# Side-chain edits in a nanobody against a short-chain dehydrogenase-like protein

The target is a short chain dehydrogenase-like proteobacteria domain-containing protein from Erythrobacteraceae, possibly a single domain of it: MGEARHVDWECQRDLPQGALNAHTFFVSQMLPIVREAIEDAACLSLTVALPPAGSDHDGWRKSLAGDLARTYAPKRVNIAGGEPGAALDRVLDYLKDAPGVTGHYVQAHD

The starting binder is a 120-residue nanobody (VHH): QVQLQESGGGLVQPGGSLRLSCAASGSISSINFMGWYRQTPGNQRELVATISRKGHALYADSLKGRFTISRENAENTVYLQMNSLKPEDTAIYYCKYQSFDSDDSNYRYWGQGTQVTVSS

Co-folded model of the target and the binder:
Amino acid sequence: MGEARHVDWECQRDLPQGALNAHTFFVSQMLPIVREAIEDAACLSLTVALPPAGSDHDGWRKSLAGDLARTYAPKRVNIAGGEPGAALDRVLDYLKDAPGVTGHYVQAHD
Amino acid sequence: QVQLQESGGGLVQPGGSLRLSCAASGSISSINFMGWYRQTPGNQRELVATISRKGHALYADSLKGRFTISRENAENTVYLQMNSLKPEDTAIYYCKYQSFDSDDSNYRYWGQGTQVTVSS
Repeated sequence: MGEARHVDWECQRDLPQGALNAHTFFVSQMLPIVREAIEDAACLSLTVALPPAGSDHDGWRKSLAGDLARTYAPKRVNIAGGEPGAALDRVLDYLKDAPGVTGHYVQAHD
Repeated sequence: QVQLQESGGGLVQPGGSLRLSCAASGSISSINFMGWYRQTPGNQRELVATISRKGHALYADSLKGRFTISRENAENTVYLQMNSLKPEDTAIYYCKYQSFDSDDSNYRYWGQGTQVTVSS
């Protein structure tokens, strides 16, 4: 059986508008799915890829990245934000192979 | 690598029910989800529901309450129970399988599509 070592978890739908609404929806509806993936024995590191959002979302995204990383150490857990495309792919590739990089929220931009 | 076999579509009257099924075979990862999307002519595919291996489901807002997704892991089969069907549910329904293995990360597989028609 081949085992995954790094997981890029892509957000499966749009999040509600507004930072509080998006945070609430993600924690209640998506976080259990993310935690299932992190907890799998095949997962050694994971990045949550979220859609782009204004700076009013930075607080909850940064805090969640930190909480996940602390909870699941020594697994690395980070959050990336951005539109699907080359810029986001570069961030995801960076986070996949960056030893010691954990608990960060990294935004893609062109 | 992964093959999807869909079944269960068809013609049904308003208020009726259908159960779609989709069996995945091949190289099944330990970290994956399966689900259903649907598409009407001239529109992009829209989410209906997804479900993780441990049964964590996610639904589109407009469809919750009438549709239920479930999964049988022994046979890698996902089911969509559609109740109280309305004409606006008429669409081609596509099964999706997605693994999160980073070597093939976010690798997506789609079924051929199953027509569901709700009409009197």

The site spans a target strand, the loop that follows it and a helical face. On the strand side, the binder's CDR3 meets His6, Val7, Trp9 and Glu10, along with helical Lys96. CDR2 reaches loop residues Gln12 and Arg13 and helical Phe25, Pro32 and Glu36, while CDR1 touches Gln12, Ala37 and Asp40. Framework residues Leu47 and Asp61 also engage target Arg13.

Every structure here, and every gain, loss or tie, comes from computation and not from measurement. Numbering is sequential along each chain and follows no antibody scheme. Each round edits the template, the best binder so far, and is compared with it.

## 1. Y59Q + S102E

For the Y59Q + S102E variant, predicted affinity falls. In CDR2, Gln59 keeps the backbone hydrogen bond to target Arg13. In CDR3, Ser102 hydrogen-bonds to the backbone of target His6, whereas the longer, charged glutamate only grazes that strand. The salt bridge from binder Asp103 to target Lys96 and the packing of binder Leu58 on target Phe25 also disappear. A loosened CDR3 is a plausible cause, and the starting design remains the template.

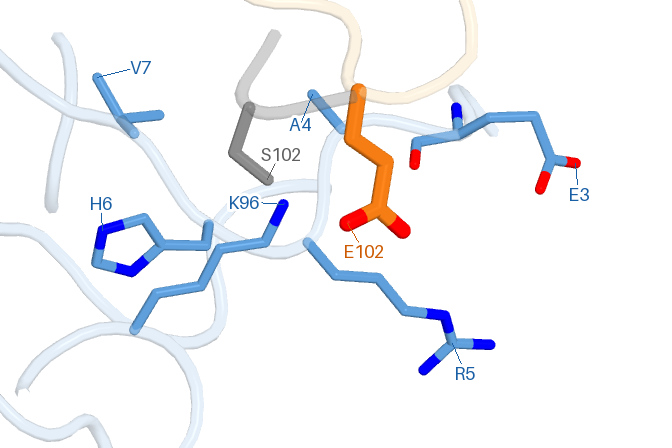
S102E near target Arg5, His6 and Lys96, with the old side chain gray, the new one orange and target residues blue. These views use one predicted model apiece and draw its polar contacts as dashes; some don't hold up in repeat predictions, and the text doesn't count them.

## 2. S52V + R108S

The binder is changed by S52V + R108S, and a large impairment of binding is predicted. The variant has no reliable pose, so only the former contacts can be read. Ser52 in CDR2 hydrogen-bonds to target Glu36, and Arg108 in CDR3 forms a salt bridge with target Glu10. Valine has no hydroxyl and serine no charge, so either loss could be responsible. The template is kept.

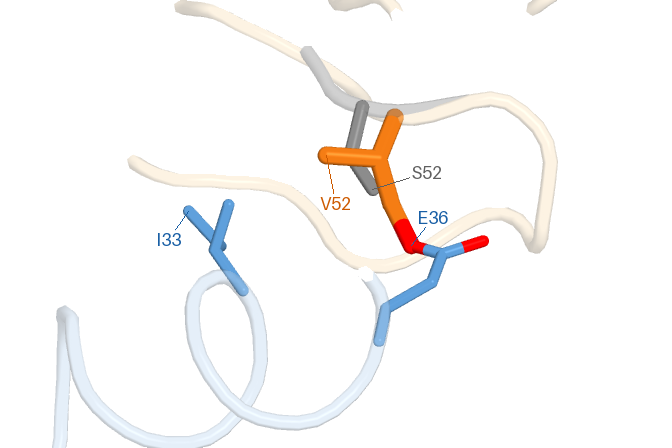
S52V beside target Ile33 and Glu36.

## 3. I31V + S52N

With I31V + S52N, the modelled hold on the target is much looser, and no dependable pose emerges. Valine shortens the CDR1 side chain that packs on target Ala37 and Asp40. Asparagine can still donate a hydrogen bond, but it is bulkier than serine and may fit less well beside target Glu36. Neither edit is retained.

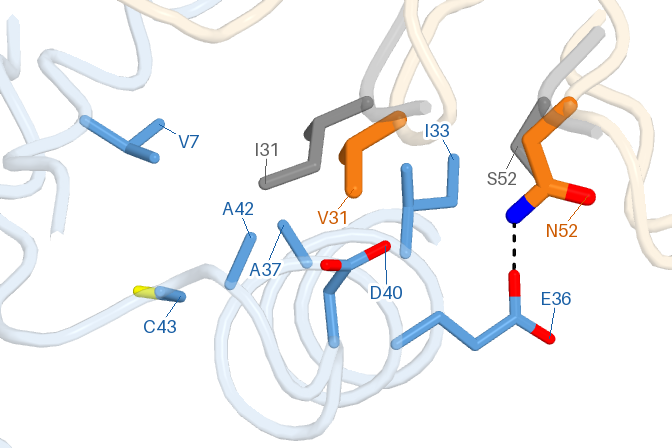
I31V and S52N with target Val7, Glu36, Ala37 and Asp40.

## 4. S52H + R53K

For S52H + R53K, computed affinity drops sharply, again without a credible pose. Both CDR2 positions face target Glu36 in the template, Ser52 with a hydrogen bond and Arg53 with one made through the backbone. Lysine preserves both charge and backbone, so the histidine ring in place of a small hydroxyl is the likelier problem. The template stands.

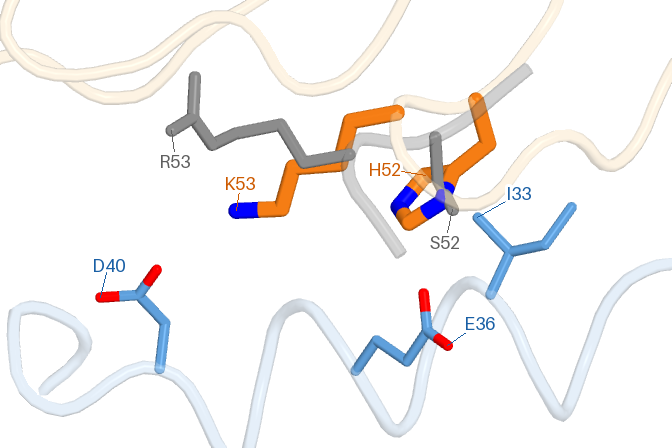
S52H and R53K near target Ile33, Glu36 and Asp40.

## 5. Y59N + S102T

The edits Y59N + S102T are predicted to impair binding. Asn59 loses the backbone hydrogen bond to target Arg13, and Thr102 only brushes target His6. Threonine keeps a hydroxyl, but its extra branch may shift the local geometry. Since both positions lose hydrogen bonds, the cost cannot be assigned to one, and the pair is dropped.

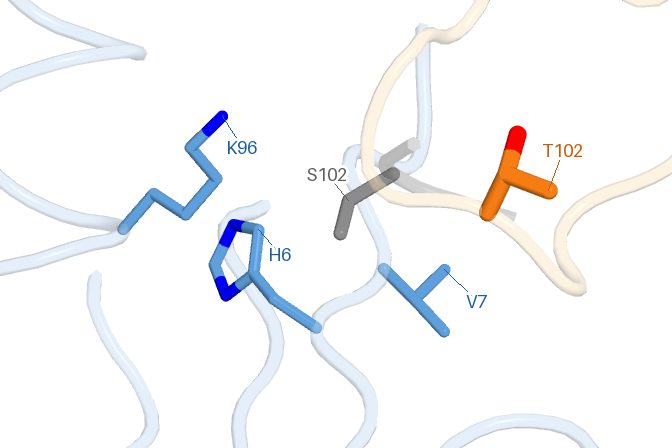
S102T beside target His6, Val7 and Lys96.

## 6. F100W + N106T

After F100W + N106T, both in CDR3, the predicted hold on the target is tighter. Trp100 packs on target Val7 and Trp9 as phenylalanine does, and adds a hydrogen bond to the backbone of target Asp8. An indole suits an exposed strand because it offers both a broad nonpolar face and an NH donor. Position 106 makes no lasting contact with either side chain, so tryptophan is the more probable source of the gain. Both edits enter the template.

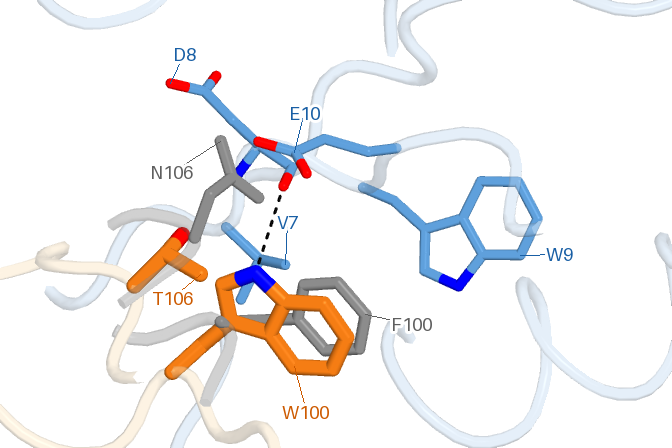
F100W and N106T with target Val7, Asp8, Trp9 and Glu10.

## 7. K54I + L58N

For the K54I + L58N variant, predicted affinity falls steeply, and the binder cannot be placed with confidence. In the template's CDR2, Lys54 packs on target Glu36 and hydrogen-bonds to it through the backbone. Leu58 now lies against target Gln12, Gln29, Met30 and Ile33. Isoleucine removes a positive charge near an acid, and asparagine puts an amide on a partly nonpolar patch. Either might contribute, and the template is unchanged.

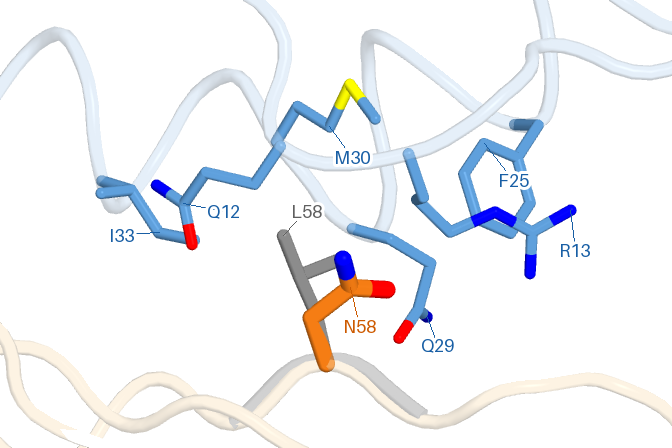
L58N laid onto the earlier design's pose, near target Gln12, Gln29, Met30 and Ile33.

## 8. R53P + S102R

The binder is changed by R53P + S102R, and enhanced binding is predicted. Ser102, which by now only skims target Arg5, becomes an arginine that packs on target Asp8 and Leu92 and forms salt bridges with Asp8, Asp89 and Asp93. A long cationic side chain is well matched to this acidic cluster.

Pro53, lacking a backbone NH, gives up the hydrogen bond to target Glu36. Elsewhere, binder Ile31 gains packing on target Val7 and Ala42, and binder Trp100 pairs backbone to backbone with target Asp8. Arginine offers the more visible explanation, although proline may help by stiffening CDR2. Both are carried forward.

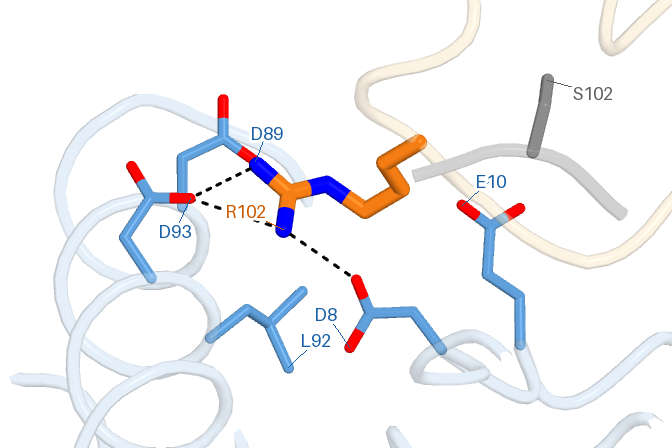
S102R with target Asp8, Asp89, Leu92 and Asp93, the old binder laid onto the new pose.

## 9. Q98Y + R102N

With Q98Y + R102N in CDR3, the computed hold is looser. Tyr98 keeps glutamine's hydrogen bond to target Glu10 and adds packing on Glu10 and Gln12. Short, neutral Asn102 leaves the acidic cluster and only grazes target Glu3 and Arg5. The pose shifts, and binder Thr50 loses its hydrogen bond to target Gln12. The lost salt bridges may matter, but so may a displacement caused by the bulky tyrosine. The template stays.

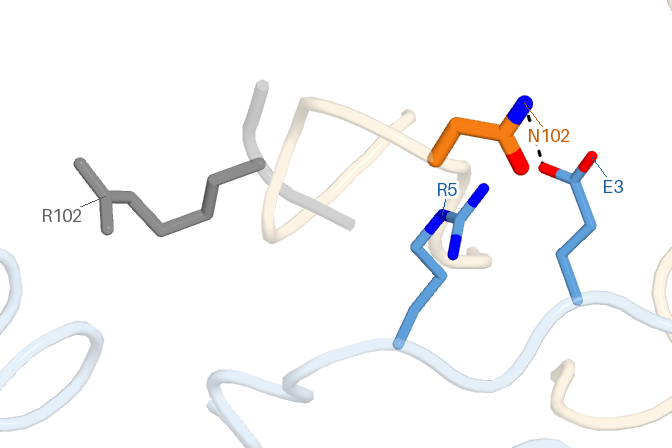
R102N near target Glu3 and Arg5, the old binder laid onto the new pose.

## 10. F33I + K54I

For F33I + K54I, predicted affinity stays about level. In CDR1, position 33 trades packing on target Gln12 for a nonpolar contact with the target's own Ile33. Binder Ile54 retains both the backbone hydrogen bond and the packing on target Glu36, so the lysine charge appears dispensable. This casts suspicion on L58N in round 7, although the template differs. New CDR1 hydrogen bonds to target Arg5 may offset contacts lost at Gln12, and the pair is not adopted.

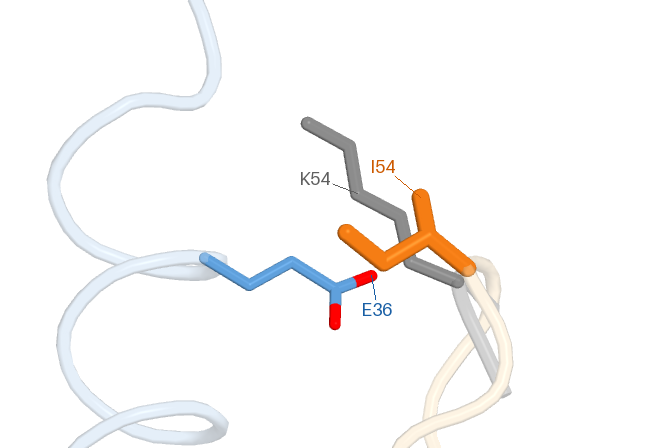
K54I beside target Glu36.

## 11. S30Y + S52R

The edits S30Y + S52R are predicted to impair binding severely, leaving no trustworthy pose. Two small hydrogen-bonding residues become large ones: Ser30 in CDR1, facing target Asp40, and Ser52 in CDR2, facing target Glu36. Arginine complements glutamate in charge, but there may be no room for it against the helix. The template is kept.

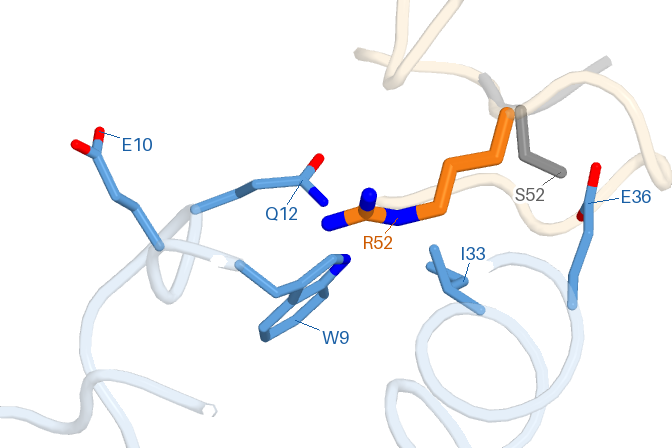
S52R laid onto the earlier design's pose, with target Trp9, Gln12, Ile33 and Glu36.

## 12. I31V + L58T

After I31V + L58T, the modelled hold on the target is looser. Val31 still packs on target Val7, Ala37 and Asp40 but no longer reaches Ala42 or Cys43. Thr58 rests on target Arg13, giving up leucine's contacts with Gln12, Gln29, Met30 and Ile33, and binder Thr50 loses its bond to target Gln12. Both side chains shrink, so reduced packing is a reasonable inference. Neither edit is kept.

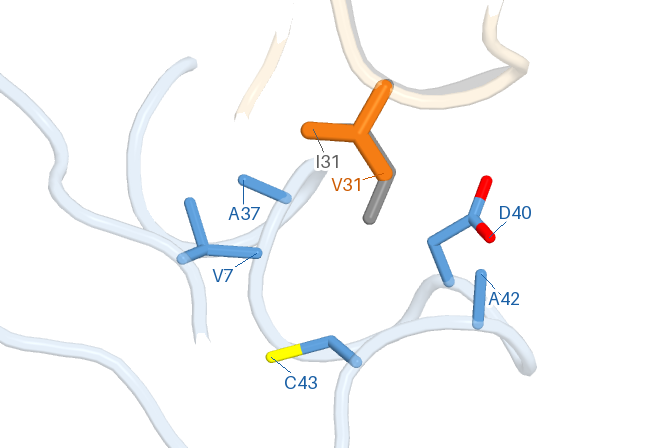
I31V with target Val7, Ala37, Asp40, Ala42 and Cys43.

## 13. F33I + R102A

For the F33I + R102A variant, computed affinity is essentially unchanged. Binder Ile33 makes only glancing contact with target Ile33. Ala102 packs on target Glu3 and forfeits all of arginine's salt bridges, while binder Leu58 moves toward target Arg13 and Phe25. The contacts do not readily explain the tie. Either F33I compensates or the salt bridges contribute less than their appearance suggests. The template remains.

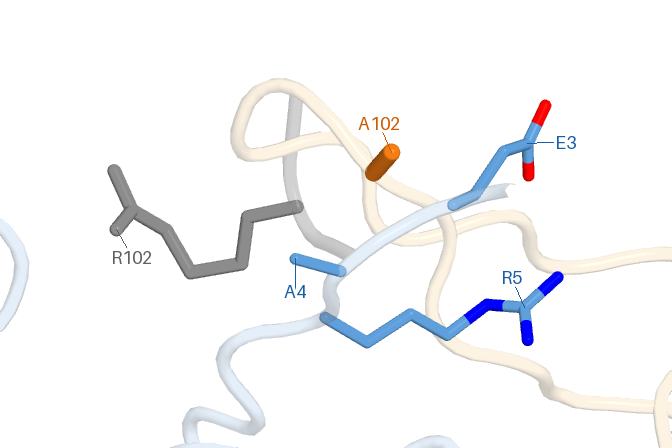
R102A near target Glu3, Ala4 and Arg5, the old binder laid onto the new pose.

## 14. S29D + F33I

The binder is changed in CDR1 by S29D + F33I, with a predicted enhancement of binding. Ser29 has no steady partner, whereas Asp29 forms a salt bridge with target Arg5, and binder Ser99 gains a backbone hydrogen bond to the same arginine. Binder Ile33 packs on target Ile33, and Leu58 exchanges target Gln29 and Ile33 for Arg13 and Phe25. Because F33I gives only ties with other partners, the new charge pair is the likely advantage, though it is not tested alone. Both edits join the template.

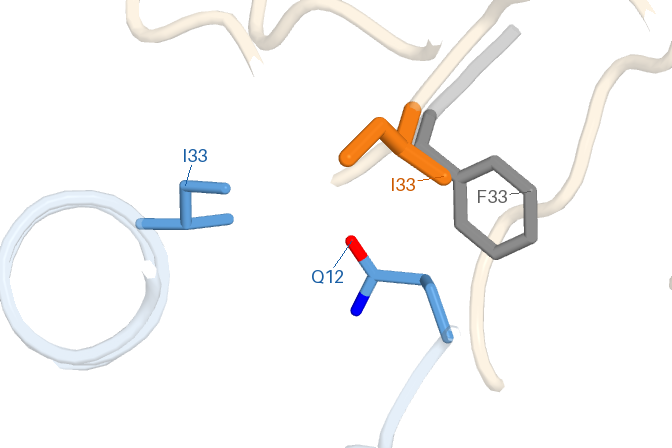
F33I with target Gln12 and Ile33.

## 15. D101R + Y107F

With D101R + Y107F in CDR3, the predicted hold is neither tighter nor looser. Arg101 packs on target Arg5 as aspartate does, but brings like charges together. Phe107 lacks the hydroxyl that bonds to target Glu10 and loses steady contact. These apparent costs may be balanced by a new backbone hydrogen bond from binder Ile31 to target Arg5 and by binder Trp100 packing on target Val7. The template is unchanged.

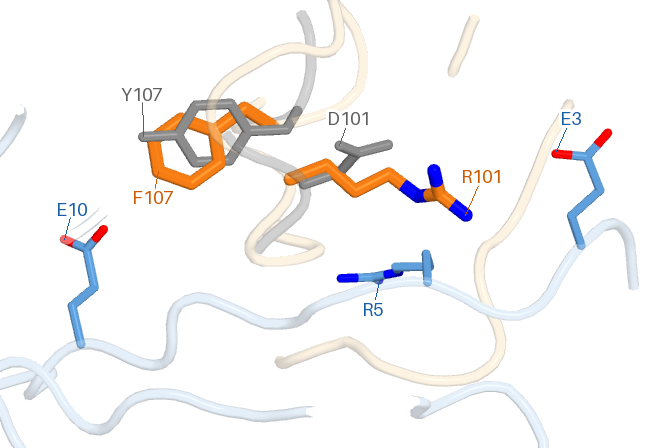
D101R and Y107F with target Glu3, Arg5 and Glu10.

## 16. D29V + S30N

For D29V + S30N, predicted affinity declines. Nonpolar Val29 cannot maintain the salt bridge with target Arg5, and Asn30 merely brushes target Asp40, to which serine hydrogen-bonds. The backbone bonds from binder Ser99 and Trp100 to target Arg5 vanish as well. The result is consistent with these CDR1 residues anchoring both the strand and the loop at Asp40, and the template keeps them.

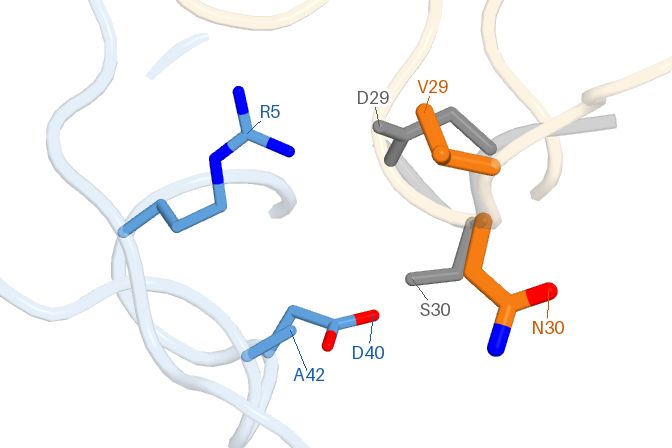
D29V and S30N near target Arg5, Asp40 and Ala42.

## 17. L58D + W100F

The edits L58D + W100F have no net effect on predicted binding. Asp58 gives up packing on target Gln12 and Phe25 but stays against Met30 and forms a salt bridge with Arg13, which neutral asparagine or threonine cannot do. Phe100 covers the target strand from Val7 to Glu10, with backbone hydrogen bonds to Arg5 and Asp8. Binder Asp101 also gains a salt bridge with target Arg5. Charge pairing may thus make up for lost packing, and the template stands.

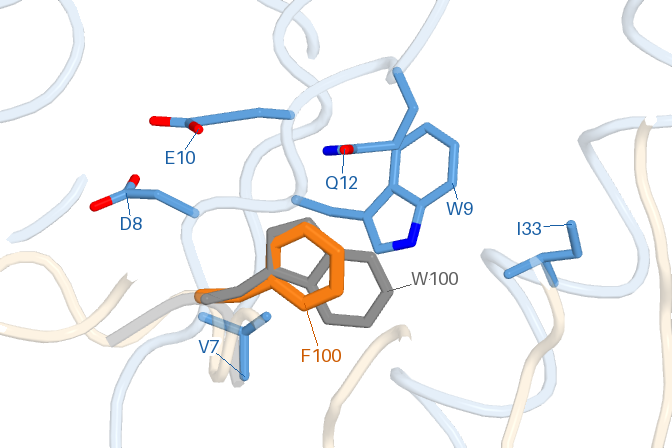
W100F with target Val7, Asp8, Trp9 and Glu10.

## 18. S52N + Y107F

After S52N + Y107F, the computed hold is looser. Asn52 does hydrogen-bond to target Glu36, but neighbouring binder Lys54 loses its backbone bond to that residue. Phe107 again parts from target Glu10, and the Ile33 residues of the two chains separate. Since Y107F is tolerated in round 15, asparagine is the likelier cause, perhaps because it pushes CDR2 away from the helix. The pair is dropped.

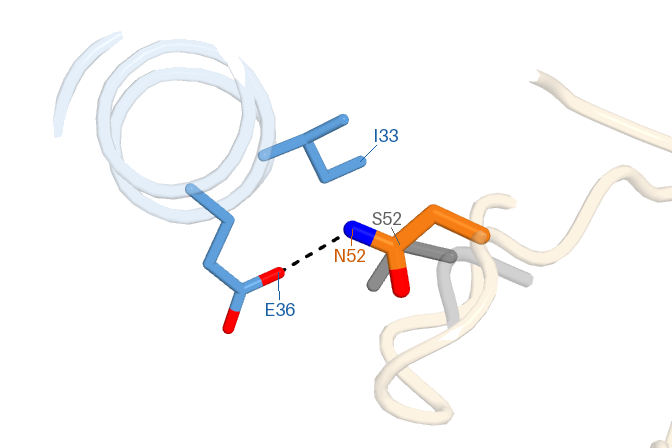
S52N beside target Ile33 and Glu36.

## 19. P53R + W100L

For the P53R + W100L variant, predicted affinity stays about level. Arg53 restores the backbone hydrogen bond to target Glu36. Leu100 packs on target Val7 in place of Asp8, Trp9 and Glu10, keeps the backbone bond to Arg5 and adds one to Asp8. Backbone bonding may compensate for the smaller side chain, and the template is retained.

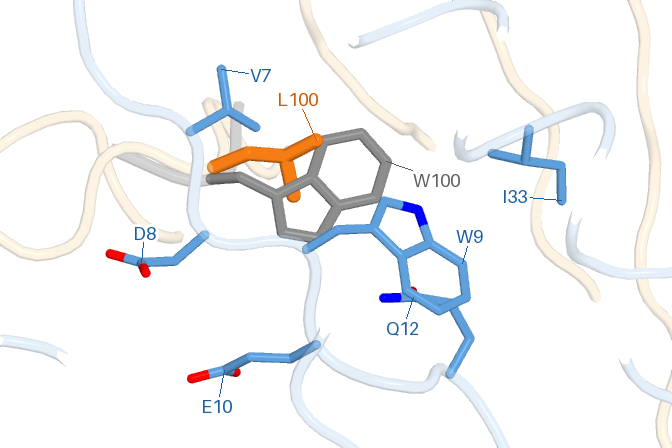
W100L with target Val7, Asp8, Trp9 and Glu10.

## The final design

The best design overall is the round 14 template, which carries S29D + F33I + R53P + F100W + S102R + N106T. It is predicted to bind far better than the starting nanobody, and its interface is modelled with confidence.

Its sequence is: QVQLQESGGGLVQPGGSLRLSCAASGSIDSINIMGWYRQTPGNQRELVATISPKGHALYADSLKGRFTISRENAENTVYLQMNSLKPEDTAIYYCKYQSWDRDDSTYRYWGQGTQVTVSS

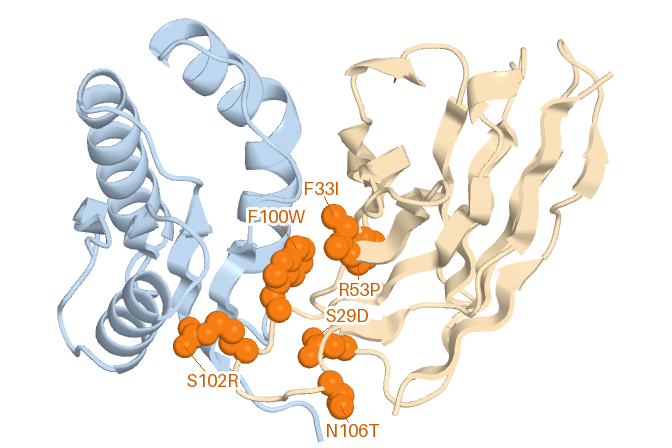
The whole final complex, with the target pale blue, the binder pale orange and side chains that differ from the start as orange spheres.

## What the target wants from a binder

Because the edits come in pairs, preferences at single positions are inferences. The predictions most consistently favor a small hydrogen-bonding residue, serine, at binder position 52 against target Glu36. Every variant with valine, asparagine, histidine or arginine there fares worse, usually much worse. Binder positions 53 and 54 are more permissive.

In CDR1, the predictions favor aspartate at 29 opposite target Arg5, serine at 30 beside target Asp40, and a full-length isoleucine at 31 between target Val7 and the Ala37 to Cys43 segment. Isoleucine at 33 suits target Ile33. In CDR2, position 58 accepts leucine for packing on target Phe25 and Met30, or aspartate for pairing with Arg13. Position 59 is best left as tyrosine.

In CDR3, a hydrophobic residue at 100 lies along the target strand, with tryptophan favored early and phenylalanine or leucine tolerated in later pairings. Arginine at 102 complements target Asp8 and Asp93, although the tie with alanine shows it is not indispensable. The final model also retains salt bridges from binder Asp61, Asp103 and Arg108 to target Arg13, Lys96 and Glu10, respectively.

The predictions argue against enlarging the serines at 30 and 52, shortening Ile31, removing the acid at 29, or placing a small neutral polar residue at 58.